The target is an outer membrane protein with a beta-barrel domain, from Chitinophagaceae.

Target sequence: MKSVFLLSFFTLSVTLSYGQKESEPPIAELGAAINKGLKDGSFSYGPNLGIEFTPIDEWLEIEMDLTPLTDGHSTEWTFDVLFKKPFTLSEKFEFMAGIGPEFSYSKADNTTIGLEIAGDFMYWPFKTKKWGLYLEPDYDIDFAKGNNQSIGLSGGVLIPFR

Starting nanobody, numbered sequentially along the chain: QVQLVESGGGLVQAGGSLRLSCAASRSVRTILYMGWYRQAPGKQRELVADISIDGIINYADSVKGRFTIARDNAKNTAYLQMNSLKPEDTAVYYCNAESGRYEVRDLWGQGTQVTVSS

Computed backbone of the complex, before any changes:
């Protein structure tokens, strides 16, 4: 009896979840980024390419970014995965607060891991939401380099796709 | 799937009042706009009033000062208070909502009849 009840409850829960599932489309991010080291004042810049998913509507966005950053002499490739909470400010403006791991690769330091905290300001000029704009300040700590800290800013276009 | 449930229509004498309600089914989806359109026999469907998630309101000129729209975002419910009703307000009133943040869908109710007698 208990096993049948638990199985029935689990089956109903899964069925209700699938029957109510209607997800937002993924969003491509195409832009540029700048970054400044807080100890050494180093400055780097490069393109920012990303994709966002909405696994839990209104509660969770997951963003993956690839950002090669150069100072003109060497390039550090960064890849981050951000877990963001969206806040709808108006019909056209959205803010997200996010945190997640950041993986960095350079020839000098090989692969390192860190933490990123970001705010993401999004603007959607059209009711159809065919494209938007983003501006994303961030703060980073690289644990493998003596907890090197940096601040960054990225921005560009958002393109929902399906 | 999000559905819209309308209530509050009926028959009323000229000068009377009615209050329409429109509730979106329970959902975690963002609803950017809610409002009403109306369609009288032989006429095109026309906007009556709408209200955005941040409280921006539009009224048709023919109802300004007589109709009031309000929205309860926590309940995903909109209300249309119709005062000083006229026979020309007689129509089927359709609730409309725009659901979604990045892929917006227009949702429509089945309509509720409002009849204003002379």

All structures and binding effects here come from computation, not from measurement.

The Arg101→His variant is predicted to be a worse binder than the parent sequence. In CDR3, Arg101 forms salt bridges with the target's Glu61 and Glu94, rests against Pro86, and makes backbone hydrogen bonds to Glu24 and Lys129. The variant has no reliable bound structure, but a shorter, mostly neutral histidine probably cannot replace arginine between those carboxylates. Arg101 stays.

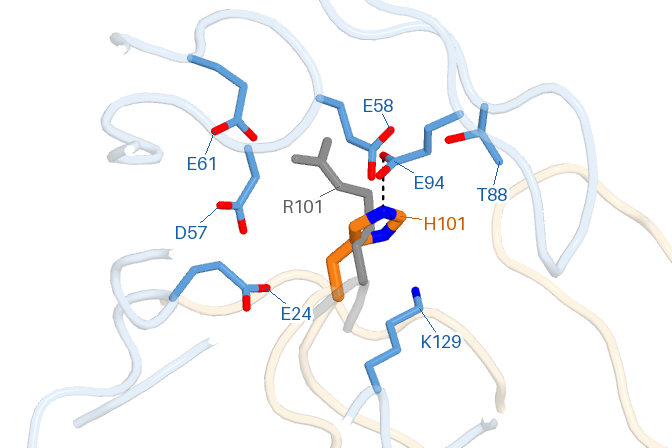
Arg101→His near target Glu24, Glu61, Glu94 and Lys129, with the old side chain gray, the new one orange and target residues blue. Each close-up shows one of several predicted models, with close polar atoms joined by dashes; some don't hold up in repeat predictions, and the text doesn't count them.

Introducing Glu103→Lys is expected to lower binding. This CDR3 glutamate lies against target Pro25 and pairs with target Arg162. Lysine would replace that attraction with like charges, a plausible cause of the loss, although its placement is too uncertain to confirm this. The edit is dropped.

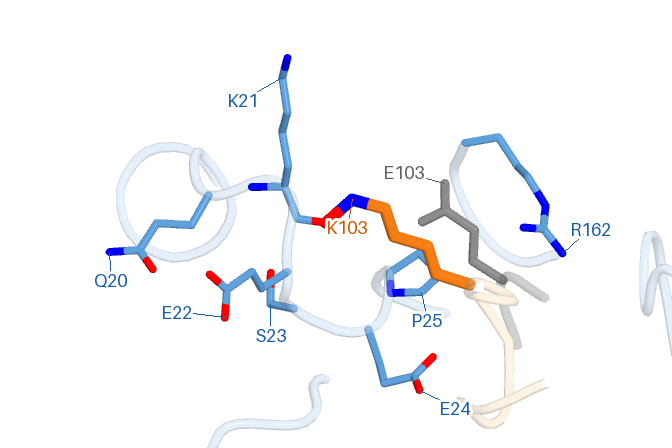
Glu103→Lys with target Glu24, Pro25 and Arg162.

The binder with Thr30→Gly is a far weaker predicted hit than the parent sequence. Thr30, in CDR1, hydrogen-bonds to target Glu58 through both backbone and side chain. No dependable complex emerges for glycine, which removes the hydroxyl and may also loosen the loop that positions the backbone. Threonine is retained.

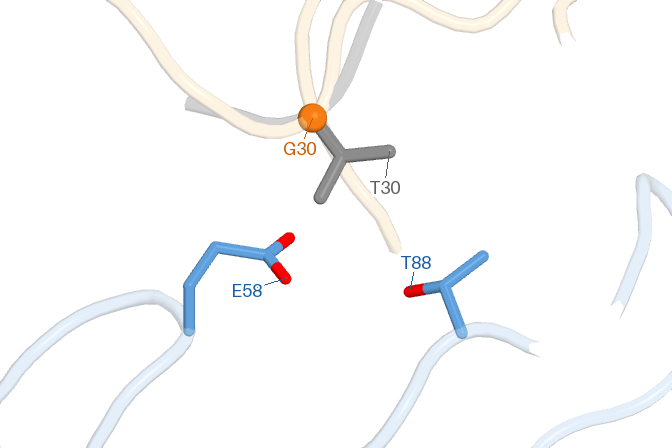
Thr30→Gly beside target Glu58 and Thr88.

With Tyr102→Glu in place, the binder is modelled to bind far worse. The CDR3 tyrosine nestles among the target's Glu24, Pro25, Ile27, Glu94, Met122 and Trp124, and hydrogen-bonds to Glu61 and Glu94. The variant cannot be placed with confidence and is discarded. Glutamate likely fails on two fronts, offering no ring to the nonpolar residues and bringing negative charge to an already acidic site.

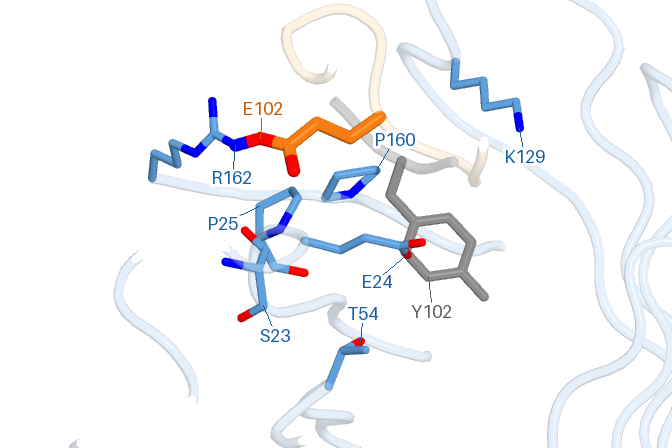
Tyr102→Glu with target Glu24, Pro25, Lys129 and Pro160.

The Gly100→Asp variant looks, in the prediction, like a far worse binder. Gly100 in CDR3 only grazes target Glu24, and the variant has no trustworthy pose, so contacts alone don't explain the drop. Aspartate may be repelled by the nearby acids, or the loop may need a backbone shape that glycine adopts more easily. The parent sequence stands.

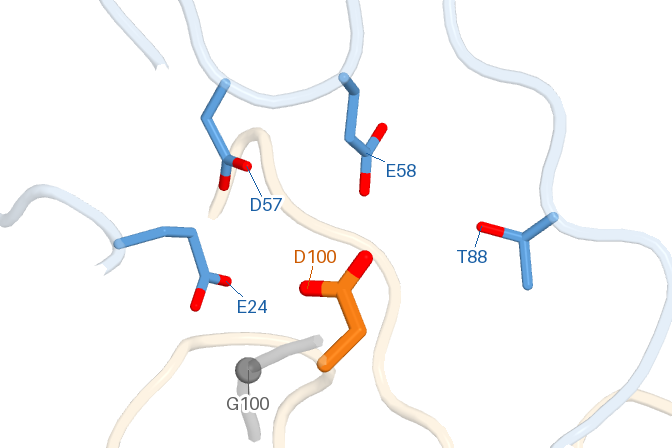
Gly100→Asp overlaid on the parent's pose, with target Glu24, Asp57, Glu58 and Thr88.

Introducing Tyr33→Asp is predicted to leave binding about the same. Tyr33 in CDR1 hydrogen-bonds to target Glu91 and leans on both Glu91 and Lys127. Aspartate gains a salt bridge to Lys127 but sits near the like-charged Glu91, as the binder's Glu98 now does too. Attraction and repulsion may roughly cancel, and the edit is not carried forward.

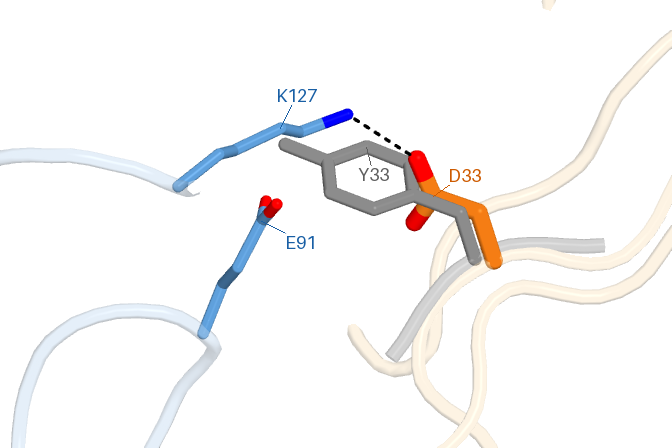
Tyr33→Asp with target Glu91 and Lys127.

The design with Arg105→Gly is a much weaker computed hit. Arg105 in CDR3 makes only marginal contact with target Glu22, too little to account for such a loss, and the variant's binding mode is unresolved. Perhaps the positive charge helps at a distance, or glycine makes CDR3 too flexible. Arginine stays.

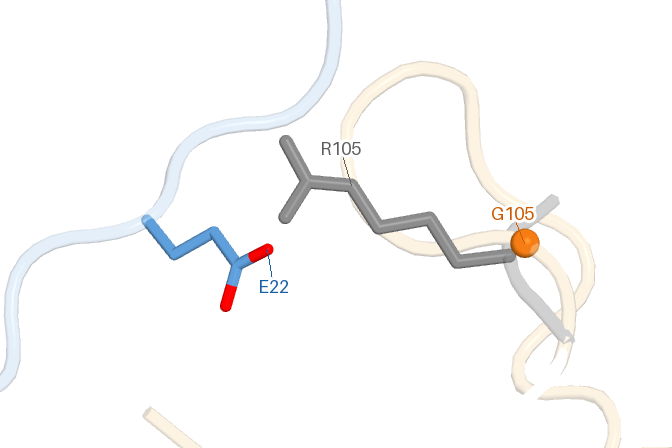
Arg105→Gly superimposed on the parent's pose, beside target Glu22.

With Tyr102→His in place, the binder is predicted to bind better. Histidine keeps the backbone hydrogen bond to target Glu24, the hydrogen bond to Glu94, and the packing against Pro25, Ile27, Glu94 and Trp124. It gives up the Glu61 bond and the packing with Glu24 and Met122. Elsewhere, binder Arg29 gains contact with target Ser23, while binder Glu103 loses its backbone bond to Glu24. The gain is not obvious from these contacts, but a compact polar ring may fit this partly acidic, partly nonpolar pocket more comfortably. This design becomes the parent sequence.

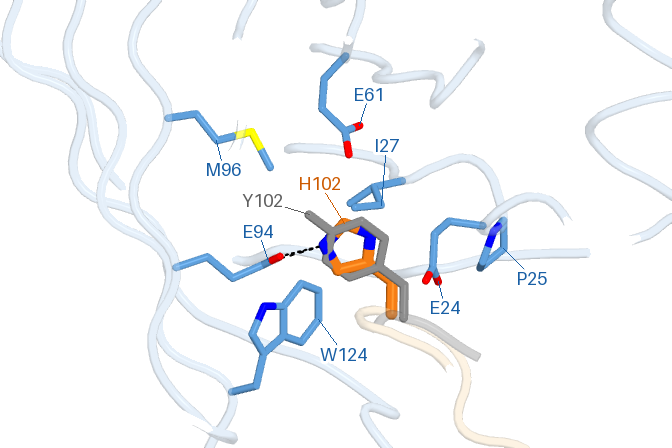
Tyr102→His among target Glu24, Pro25, Ile27, Glu61, Glu94 and Trp124.

The Val104→Trp variant is modelled as a far worse binder than the new parent sequence. Val104 in CDR3 sits against target Lys129. The tryptophan design yields no convincing complex, so it is only an inference that the bulky indole crowds this spot or distorts the loop. Valine is kept.

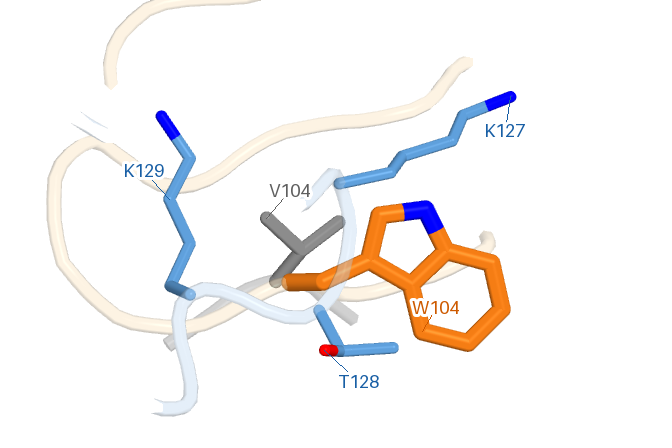
Val104→Trp near target Lys127, Thr128 and Lys129.

Introducing Ser52→Asn is expected to leave binding essentially intact. In CDR2, serine just brushes target Glu91, whereas asparagine hydrogen-bonds to it. Binder Ile53 and Asp54 also pick up contacts with Glu91, and binder Arg29 pairs with target Asp57. However, binder Arg29, Ile53 and Glu103 lose packing against target Glu22, Thr88 and Arg162, respectively. The contacts seem to be redistributed without net gain, and Ser52 remains.

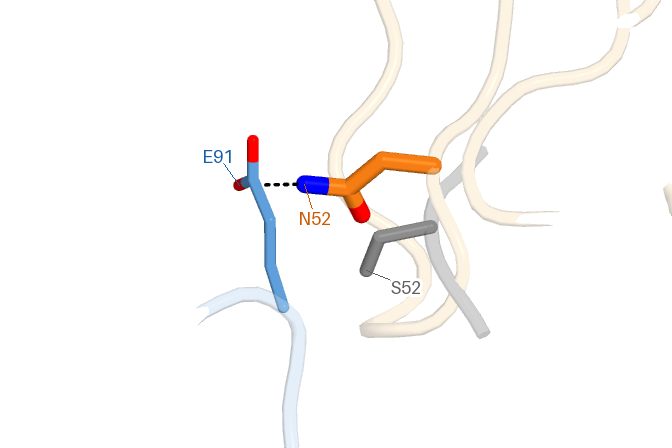
Ser52→Asn beside target Glu91.

The binder with His102→Val is a far weaker predicted hit. Valine preserves the backbone bond to target Glu24, still touches Pro25 and Trp124, and adds Pro160, but it no longer engages Ile27 or Glu94. Among other shifts, binder Arg101 loses contact with target Pro86, and gains such as a salt bridge from binder Arg29 to target Asp57 do not compensate. This pocket appears to prefer a ring that can also hydrogen-bond to Glu94, as histidine and tyrosine do. His102 stays.

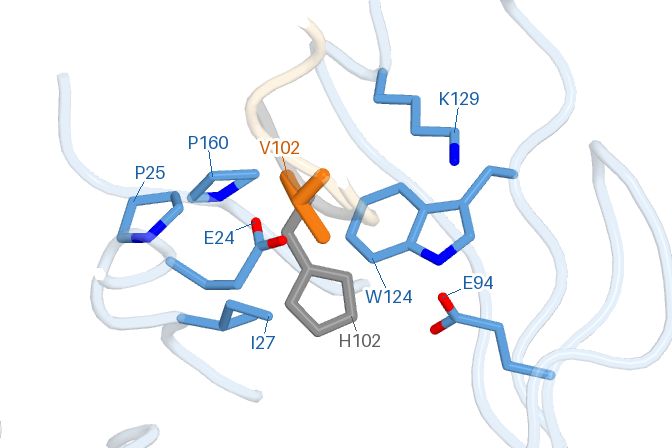
His102→Val with target Pro25, Ile27, Glu94, Trp124 and Pro160.

With Val104→Arg in place, computed binding is worse. The packing against target Lys129 disappears, and arginine finds no lasting partner. Binder Arg29 gains the salt bridge to target Asp57, while binder Ile53 leaves target Thr88. Together with the tryptophan result, this suggests that a small nonpolar side chain suits the position, and positive charge may be unwelcome beside the lysine. The edit is set aside.

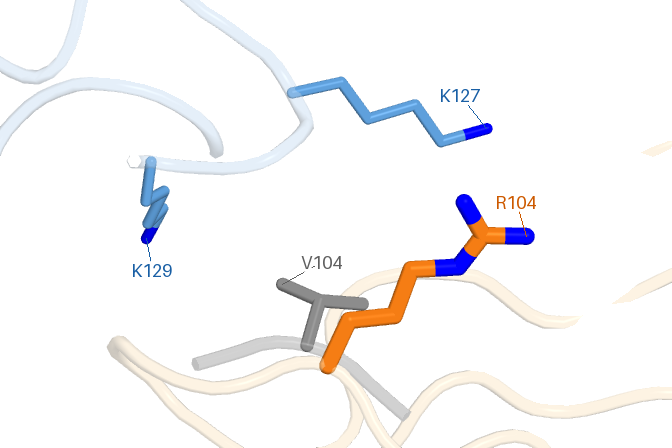
Val104→Arg near target Lys127 and Lys129.

The Leu32→Arg variant looks like a far worse binder in the modelling. Leu32 in CDR1 rests against target Glu91, so a salt bridge might seem within reach, yet no reliable bound arrangement results. Leucine may help shape the loop, or arginine may stray too near the target's Lys127 and Lys129. Leucine is retained.

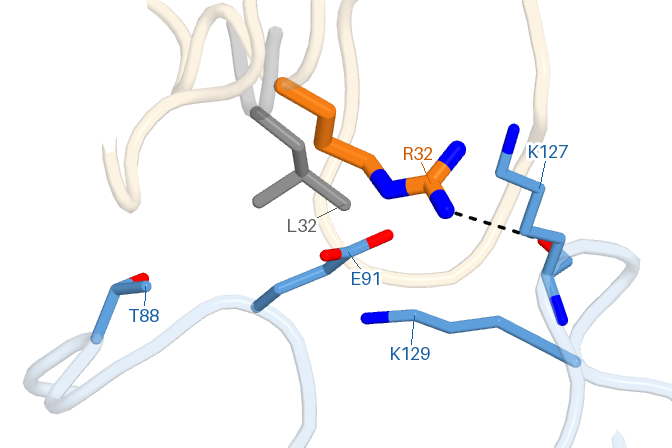
Leu32→Arg with target Thr88, Glu91, Lys127 and Lys129.

Introducing Glu103→Tyr is predicted to lower binding sharply. Tyrosine still touches target Pro25 and restores the backbone bond to Glu24, but loses both the packing and the salt bridge with Arg162. Binder Arg29 also trades its packing against target Glu22, Ser23 and Asp57 for a salt bridge to Asp57. Since lysine also fares poorly here, pairing an acid with Arg162 is probably what matters. Glu103 stays.

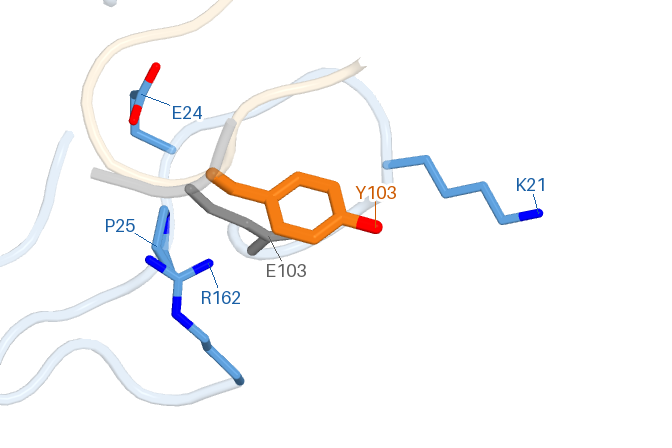
Glu103→Tyr with target Lys21, Glu24, Pro25 and Arg162.

The design with Ser27→Tyr is a predicted hit comparable to the parent sequence. This CDR1 serine scarcely reaches target Glu22, and tyrosine only skims Glu22 and Asp57. The position seems peripheral enough to accept a large ring without benefiting from it. The edit is not adopted.

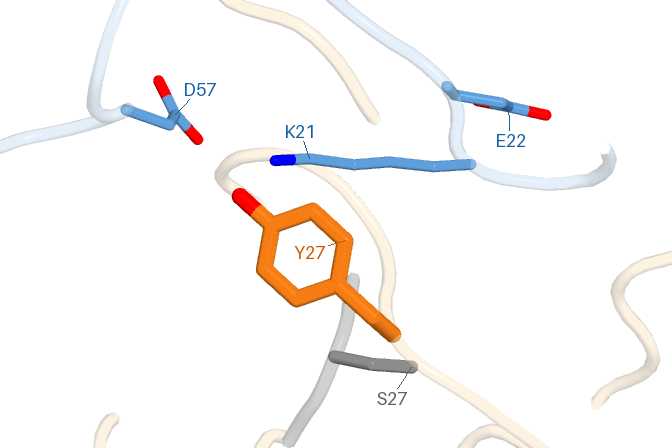
Ser27→Tyr near target Lys21, Glu22 and Asp57.

With Tyr33→Arg in place, the binder is expected to bind far better. Arginine still lies against target Glu91 and replaces tyrosine's hydrogen bond with a salt bridge, giving up the Lys127 contact. Binder Ser52 now touches Glu91 too, and binder Arg29 gains a salt bridge to target Glu22. On the cost side, binder Glu98 sits close to the like-charged Glu91, and binder Arg101 loses packing against target Glu94. Given that aspartate here makes little difference, complementing Glu91's charge is the likely source of the gain. The edit is kept.

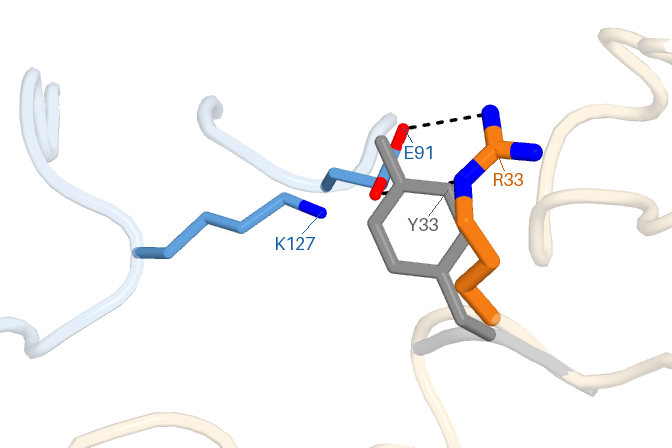
Tyr33→Arg with target Glu91 and Lys127.

The best design overall is Tyr33→Arg + Tyr102→His, which has a confidently modelled interface and is predicted to bind far better than the starting nanobody.

Final sequence: QVQLVESGGGLVQAGGSLRLSCAASRSVRTILRMGWYRQAPGKQRELVADISIDGIINYADSVKGRFTIARDNAKNTAYLQMNSLKPEDTAVYYCNAESGRHEVRDLWGQGTQVTVSS

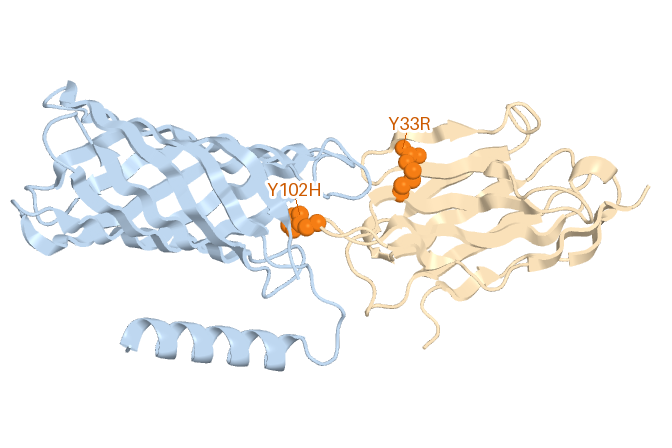
The whole final complex, with the target pale blue, the binder pale orange, and the binder's Arg33 and His102 side chains as orange spheres.

The predictions favor a binder that meets this largely acidic site with precisely placed charges. In CDR3, that means Arg101 reaching target Asp57, Glu61 and Glu94, and Glu103 pairing with target Arg162. Between them, position 102 wants a hydrogen-bonding ring against target Pro25, Ile27, Glu94 and Trp124, with histidine the best of those tried. In CDR1, they favor Arg33 opposite target Glu91 and the Thr30 hydroxyl beside target Asp57 and Glu58. Binder Arg29 and Glu98 also form salt bridges, though neither is tested by an edit.

The same predictions argue against adding positive charge indiscriminately, since it hurts at binder positions 32, 103 and 104, and against acids at 100 or 102. They favor leaving Leu32 nonpolar, Val104 small, and Gly100 and Arg105 in place despite their slight initial contacts. Positions 27 and 52 tolerate the edits tried but gain nothing clear from them.